# Antibody Fv replacements against a Chitinimonas YacL family protein

Target, a YacL family protein from Chitinimonas (possibly one domain of it): MTRPSYQFELDETGQPHASLAGEIDQVADFLNTDVRRSSERCEEILSAIADIQQGTTPAWSCTGNLYELCLSTQGAAIANVYDETLAPAELTLAELATLVRDWHSLLAS

Starting antibody Fv: VH: EVQLVESGAEVKKPGASVKVSCKASGYTYTLQLIHWVRQAPGQRLEWMGWILLNDGKTKYSQKFQDRVTITRDTSASTAYMELSSLRSEDTAIYYCARDEEYDDDDDDFYRGPSLAYWGQGTLVTVSS VL: QSALTQPASVSGSPGQSITISCTGTSSDVVYLNSVSWFQQHPGKAPKLMLYDVSKRPSGVSSRFSGSKSGNTASLTISGLQAEDEADYYCSSEGRFRRKVFGGGTKLTVL

This is the structural model for those sequences.
Amino acid sequence: MTRPSYQFELDETGQPHASLAGEIDQVADFLNTDVRRSSERCEEILSAIADIQQGTTPAWSCTGNLYELCLSTQGAAIANVYDETLAPAELTLAELATLVRDWHSLLAS
Amino acid sequence: EVQLVESGAEVKKPGASVKVSCKASGYTYTLQLIHWVRQAPGQRLEWMGWILLNDGKTKYSQKFQDRVTITRDTSASTAYMELSSLRSEDTAIYYCARDEEYDDDDDDFYRGPSLAYWGQGTLVTVSS
Amino acid sequence: QSALTQPASVSGSPGQSITISCTGTSSDVVYLNSVSWFQQHPGKAPKLMLYDVSKRPSGVSSRFSGSKSGNTASLTISGLQAEDEADYYCSSEGRFRRKVFGGGTKLTVL
Repeated sequence: MTRPSYQFELDETGQPHASLAGEIDQVADFLNTDVRRSSERCEEILSAIADIQQGTTPAWSCTGNLYELCLSTQGAAIANVYDETLAPAELTLAELATLVRDWHSLLAS
Repeated sequence: EVQLVESGAEVKKPGASVKVSCKASGYTYTLQLIHWVRQAPGQRLEWMGWILLNDGKTKYSQKFQDRVTITRDTSASTAYMELSSLRSEDTAIYYCARDEEYDDDDDDFYRGPSLAYWGQGTLVTVSS
Repeated sequence: QSALTQPASVSGSPGQSITISCTGTSSDVVYLNSVSWFQQHPGKAPKLMLYDVSKRPSGVSSRFSGSKSGNTASLTISGLQAEDEADYYCSSEGRFRRKVFGGGTKLTVL
């Protein structure tokens, strides 16, 4: 595996924070701003990934504060909703599921 | 309290341009997205575009993109919509609208309600 | 221009319930999760009544409710009152925060 690991932390006020090598890329920013503390959103994303992997639905999407998350059989894309010139961050469904499960576990601690 | 105050009614001739202002007030911490929506007499609401007051990014409806320019005053919370090459079918009320600013301690993935606040509307009449 | 279809008019009597539909194309099903409903009285700006299909802003009566099935969203007004007589518009949000409005429905209270 060559993909760097994201770091997930809670601060003293209970606010979660994601970073990658000390910086905030679009994936970390999506977790910080669009998922935040919502366990329900984490469960919804994980359920959508499972449905696509099982063939129950071909696609799923939602729009948050800054990003649109698009899921399909081709993977996941996280795209800024205000700046069309920024390339979407792309992940496999498995990669996103791992991140969202880890984020969800952080929220439960 | 959030308020949107638009400029006054305009009467224009075909081929002219009109520029409508929308001043937003009420304190906000985050994104200030101002939409422009028009409504001709007896007709549906039509989305024209938006501007993000924070940095001036814009998005335009395909129908209007060749004739509309949305701008901002960087020293004020004011958006402007300019529509050029006016025709009689451009006679309408022009609204500005914005999303509710949402301070979300409930950990909700969702943003606040879209188009929660509307200006009073600016009547633009295009006649020869 | 609009991919959202509404009936031109609906009517009901005081105290009854009515439902206004908002139908997108089959390709719009995903976008209908962002459906909002607006009430507009003559000469007034639209007022937001529901967002995200079924959520009510603060200050909106619980007589207004929303639902979605397939590519159709619905606004239901229970306990119909004279003041509910107005035009009602649905809207949805597409990519890059673009907006689409339905054609509007005139509600008459008889």

The site on the target included a helix and loop stretch from Thr33 to Arg41, a strand and loop region from Ala59 to Glu68, and a loop carrying Val81, Tyr82, Asp83 and Glu84. The starting antibody gathered hydrophobic side chains around Tyr82 and formed salt bridges with Arg37, Glu68 and Glu84.

All structures and outcomes here were computed, with no affinity measurement behind them. Antibody residues are marked HC (heavy chain) or LC (light chain) and numbered sequentially along each chain; unmarked residues belong to the target.

## Trial 1: LC K55R and F96Y

With LC K55R and F96Y, the design ranked higher than the start and became the current lead. LC Tyr96, in CDR-L3, lay against Val81 and Glu84 as phenylalanine had, while LC position 55 made no steady contact before or after. HC Asp107 lost its salt bridge to Arg37, and HC Arg111 its hydrogen bond to Gly64. These contacts did not explain the gain.

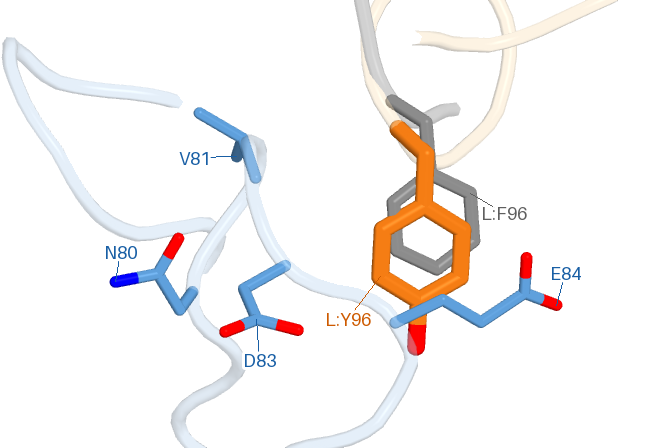
LC F96Y near Val81 and Glu84, with the old side chain gray, the new one orange and target residues blue. Only one of the repeated predictions is pictured each time, with dashes for its possible hydrogen bonds; the description keeps to bonds found in a majority of the models.

## Trial 2: HC F109Y and LC S34Q

HC F109Y with LC S34Q left predicted binding about the same, and neither was kept. The longer LC Gln34 reached Cys62 and Thr63 and hydrogen-bonded to the Thr63 backbone, while HC position 109 lost a light touch on Asn65. HC Tyr110 and LC Asn33 also gained contacts, without a net benefit.

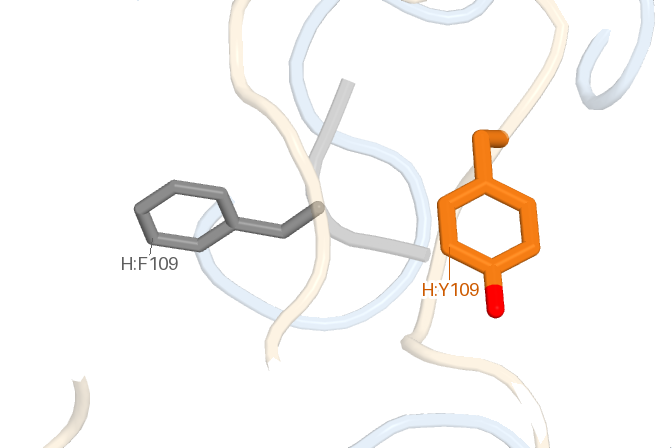
HC F109Y, with the old binder overlaid on the new pose and no target residue near enough to draw.

## Trial 3: HC K57L, K59G, R111T and LC Y96N

These replacements were expected to reduce affinity sharply. In CDR-H2, HC Gly59 gave up the Glu84 salt bridge, and HC Leu57 left Asp83 and only grazed Tyr82. LC Asn96 traded packing on Val81 for hydrogen bonds to the loop backbone, and HC position 111 moved from Thr63 to Asn65. Removing both lysines beside an acidic loop probably contributed.

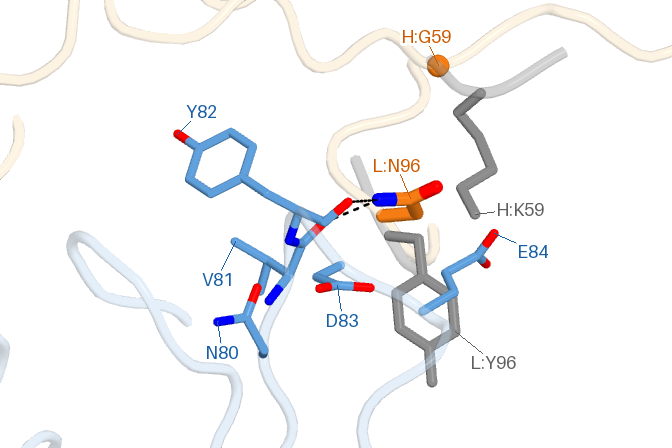
LC Y96N and HC K59G beside Asn80 through Glu84.

## Trial 4: HC K57I and LC S34Q

Pairing HC K57I with LC S34Q gave a design that ranked lower. HC Lys57 had rested against Tyr82 and Asp83, whereas the shorter, uncharged isoleucine only brushed Tyr82. LC Gln34 scarcely reached Thr63 this time, so it may have offered little compensation.

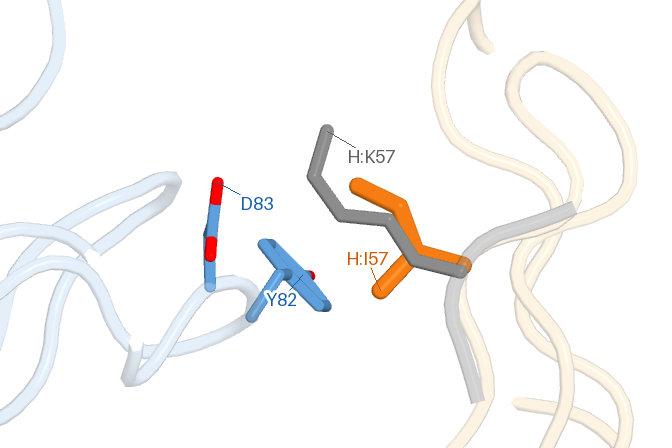
HC K57I beside Tyr82 and Asp83.

## Trial 5: HC L31K, L52F, D106L and LC R97Q

This variant was predicted to bind worse. LC Gln97 kept Val81 but lost the arginine's packing and hydrogen bond with Tyr82, and HC Lys31 only skimmed that ring. HC Phe52 stayed against it, and the HC Leu106 backbone bonded to Arg36. A looser enclosure of Tyr82 was a plausible cause.

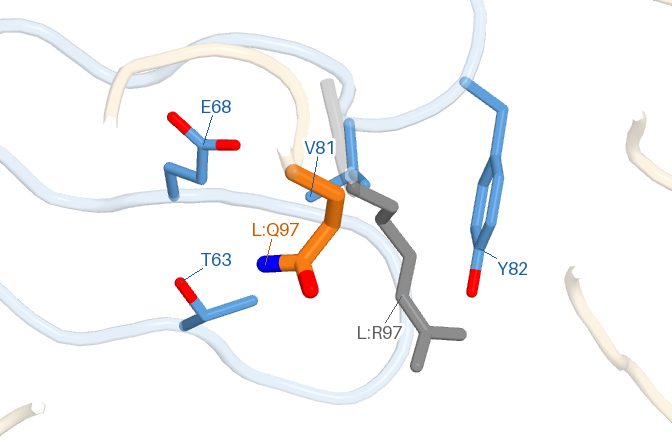
LC R97Q among Thr63, Glu68, Val81 and Tyr82.

## Trial 6: HC L31G, L52G and LC N33M, Y96E

The combination ranked far lower. Its pose was too uncertain for contacts to be read. Glycines removed two leucines that had flanked Tyr82, and LC Glu96 put an acid where a ring had met Glu84; either could have hurt. LC Asn33 had held no steady contact in the current lead.

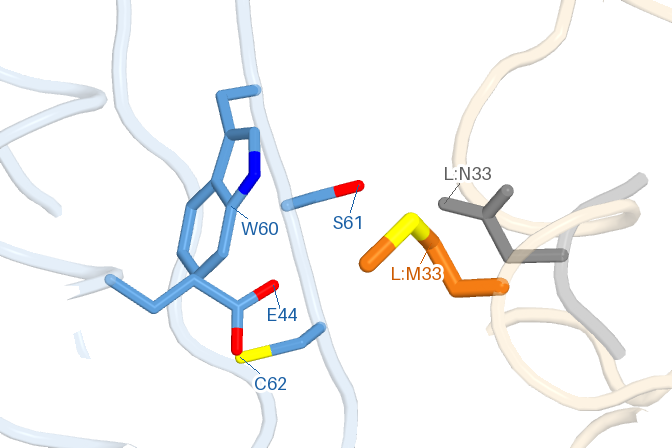
LC N33M with Glu44, Trp60, Ser61 and Cys62.

## Trial 7: HC F109Y, R111K and LC S34Q, Y96F

Together these replacements were expected to enhance affinity greatly, and the design became the current lead. The pose shifted. LC Gln34 packed against Cys62 and Thr63 and bonded to the Thr63 backbone, while the restored LC Phe96 kept Val81 and Glu84. In CDR-H3, HC Tyr109 and HC Lys111 touched the target only lightly, but HC Tyr110 between them gained packing on Asp34 and Val35 and a backbone hydrogen bond to Asn65.

HC F109Y and LC S34Q had made no clear difference in trial 2, so the gain required HC R111K, LC Y96F or both. Better seating of HC Tyr110 was one possible mechanism.

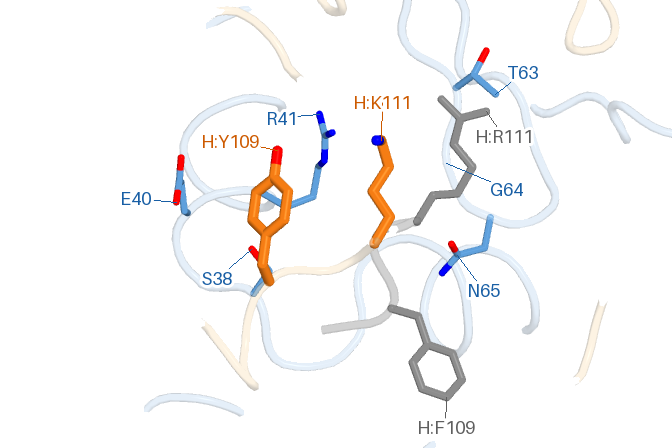
HC F109Y and R111K near Ser38, Glu40, Arg41 and Thr63 through Asn65, with the old binder overlaid on the new pose.

## Trial 8: HC Y102F and Y110W

HC Y102F with Y110W ranked lower than the new lead. HC Trp110 reached further, to Phe30, Glu44, Ile45 and Cys62, but lost the hydrogen bonds to Arg36, Arg41 and Asn65. HC position 102 lost a faint contact with Arg36. The added bulk may not have repaid the lost polar contacts.

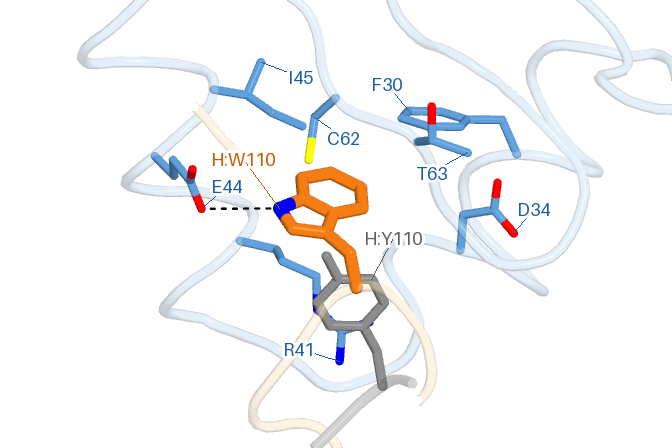
HC Y110W among Phe30, Asp34, Arg41, Glu44 and Ile45, with the old binder overlaid on the new pose.

## Trial 9: HC D108N, Y109E, Y110S and LC F96I

Predicted binding was far worse with this set. HC Ser110 still made hydrogen bonds but lacked the ring's packing, and neutral HC Asn108 lost the Arg37 salt bridge. LC Ile96 no longer met Val81, and LC Arg95 lost its bridge to Glu68. New bonds to Arg36, from HC Asp104 and the HC Glu109 backbone, apparently could not compensate.

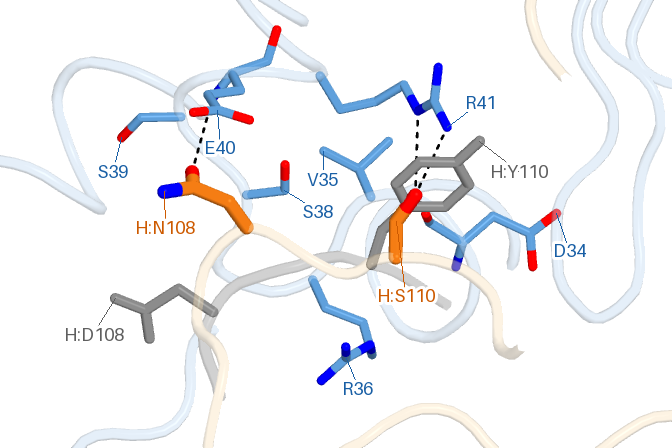
HC Y110S and D108N near Asp34, Val35, Ser38, Glu40 and Arg41.

## Trial 10: HC L33M and Y109R

The design carrying HC L33M and Y109R ranked far lower. HC Met33 lay against Tyr82 as leucine had, and HC Arg109 found no steady partner. The harm may have been indirect, since neighboring HC Tyr110 gained Thr63 but lost Val35 and its bond to Asn65.

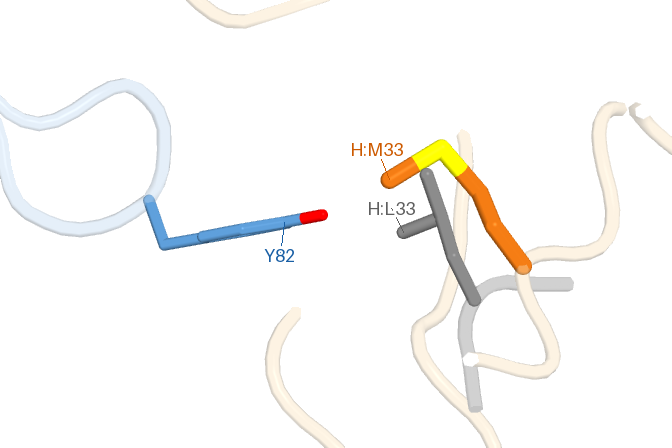
HC L33M beside Tyr82.

## Trial 11: HC K57Q and LC Q34G

HC K57Q and LC Q34G were expected to reduce affinity substantially. Glycine erased the contacts with Cys62 and Thr63, and HC Gln57 only grazed Tyr82 and Asp83. HC Tyr110 also lost its hold on Asp34, Val35 and Asn65, suggesting that the effect spread beyond the replaced residues.

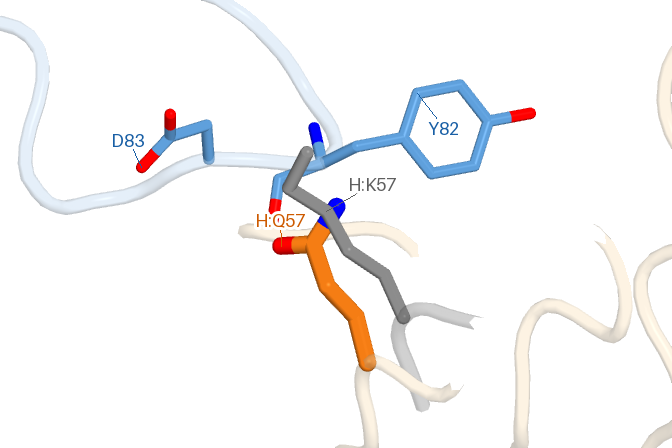
HC K57Q beside Tyr82 and Asp83.

## Trial 12: HC L52R, K59R and LC R95K, F96Y

This design was predicted to bind far worse. HC Arg52, HC Arg59 and LC Tyr96 all kept their predecessors' contacts, but LC Lys95 lost the Glu68 salt bridge despite keeping the charge. Lysine's shorter reach may have mattered, as may placing a charge among the hydrophobic residues around Tyr82.

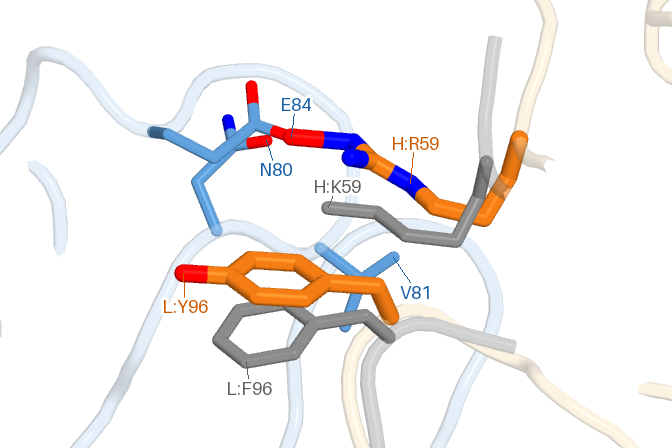
LC F96Y and HC K59R near Asn80, Val81 and Glu84.

## Trial 13: HC L31T, K57I and LC R95M, R97T

These replacements ranked far below the current lead. The pose shifted, and uncharged LC Met95 could not form the Glu68 bridge. Tyr82 lost LC position 97, HC Leu33 and most of its contact with HC position 31, while HC Ile57 kept Tyr82 but not Asp83. The losses in packing and charge pairing probably added up.

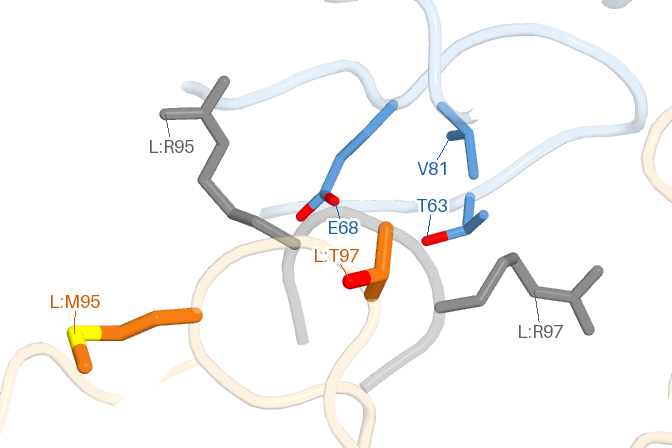
LC R97T and R95M near Thr63, Glu68 and Val81, with the old binder overlaid on the new pose.

## Trial 14: HC K111E and LC F96M

For HC K111E with LC F96M, the prediction was much worse binding. LC Met96 kept Val81 and Glu84 and added Tyr82. HC Glu111 settled against Gly64, while HC Tyr110 lost its hydrogen bonds to Arg41 and Asn65. The charge reversal may have unsettled this part of CDR-H3.

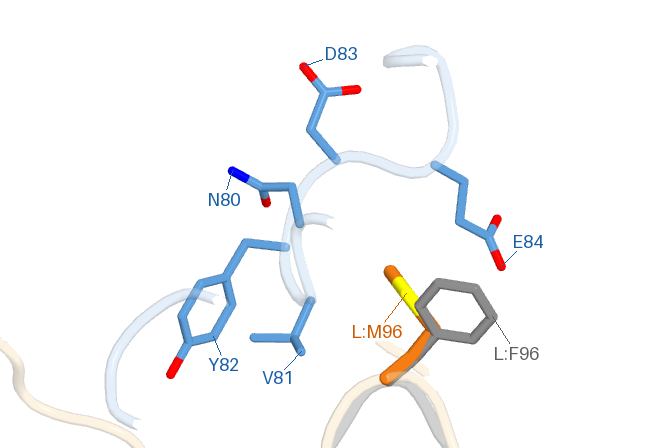
LC F96M beside Val81, Tyr82 and Glu84.

## Trial 15: HC K57E and Y109R

HC K57E with Y109R ranked far lower, and no reliable pose emerged. An acid replacing the lysine beside Asp83 could have been repelled, although HC Y109R had also been part of the large drop in trial 10.

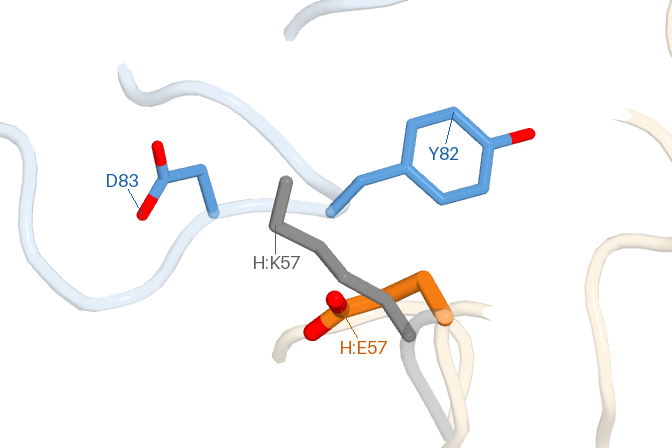
HC K57E with Tyr82 and Asp83.

## Trial 16: HC W50F and LC R95K, F96Y, R97H

This set was expected to reduce affinity greatly. HC Phe50, LC Tyr96 and LC His97 still packed against the Tyr82 loop. However, histidine lost the hydrogen bond to Tyr82, and LC Lys95 again failed to bridge to Glu68. Packing alone seemed a poor substitute for the arginines' polar contacts.

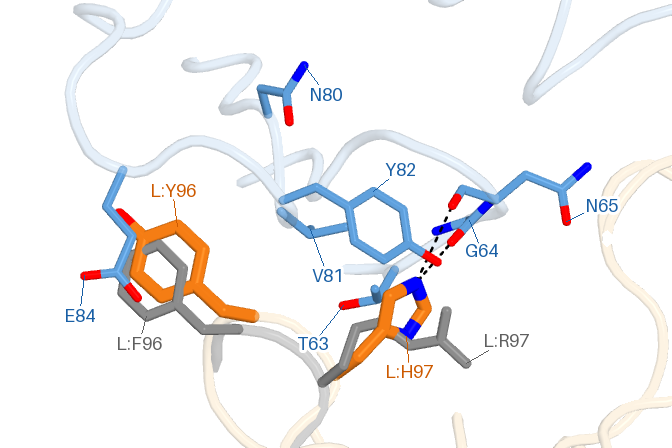
LC R97H and F96Y near Thr63, Val81, Tyr82 and Glu84.

## Trial 17: HC Y110R and LC Y31N

With HC Y110R and LC Y31N, the antibody was predicted to bind worse. HC Arg110 only brushed Arg41 and Asn65, giving up the tyrosine's packing and hydrogen bonds; its positive charge probably sat poorly near Arg36 and Arg41. LC Asn31 left Ala59 for glancing contacts along Ser61 to Thr63.

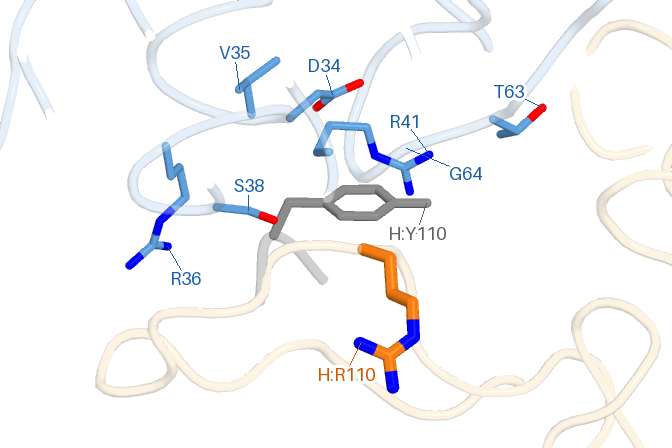
HC Y110R among Asp34, Val35, Arg36, Arg41 and Gly64.

## The final design and what the predictions favored

The trial 7 design was the best overall and ranked far higher than the start. It carried HC F109Y and R111K with LC S34Q and K55R, LC position 96 having returned to phenylalanine. In its confidently modelled interface, LC Arg55 formed a salt bridge with Glu40 that had been absent in trial 1.

Final sequence: VH: EVQLVESGAEVKKPGASVKVSCKASGYTYTLQLIHWVRQAPGQRLEWMGWILLNDGKTKYSQKFQDRVTITRDTSASTAYMELSSLRSEDTAIYYCARDEEYDDDDDDYYKGPSLAYWGQGTLVTVSS VL: QSALTQPASVSGSPGQSITISCTGTSSDVVYLNQVSWFQQHPGKAPKLMLYDVSRRPSGVSSRFSGSKSGNTASLTISGLQAEDEADYYCSSEGRFRRKVFGGGTKLTVL

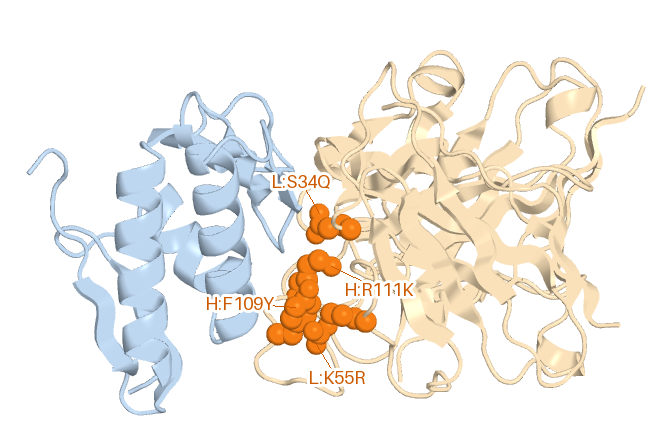
The final complex, with the target pale blue, the binder pale orange and side chains differing from the start as orange spheres.

Every trial combined replacements, so preferences at single positions remained inferences. Around Tyr82, the predictions favored a hydrophobic enclosure of HC Leu31, HC Leu33, HC Trp50 and HC Leu52, with LC Arg97 supplying a hydrogen bond and LC Phe96 covering Val81 and Glu84. They also favored tyrosine at HC position 110, where it combined ring packing with hydrogen bonds, and, in the final pose, a glutamine at LC position 34 long enough to reach the Thr63 backbone.

The favored charges complemented the target: HC Lys57 by Asp83, HC Lys59 at Glu84, LC Arg95 at Glu68 and HC Asp108 at Arg37. The predictions argued against thinning the packing around Tyr82, removing those charges, exchanging LC Arg95 even for lysine, or replacing HC Tyr110 with a larger, smaller or positive side chain.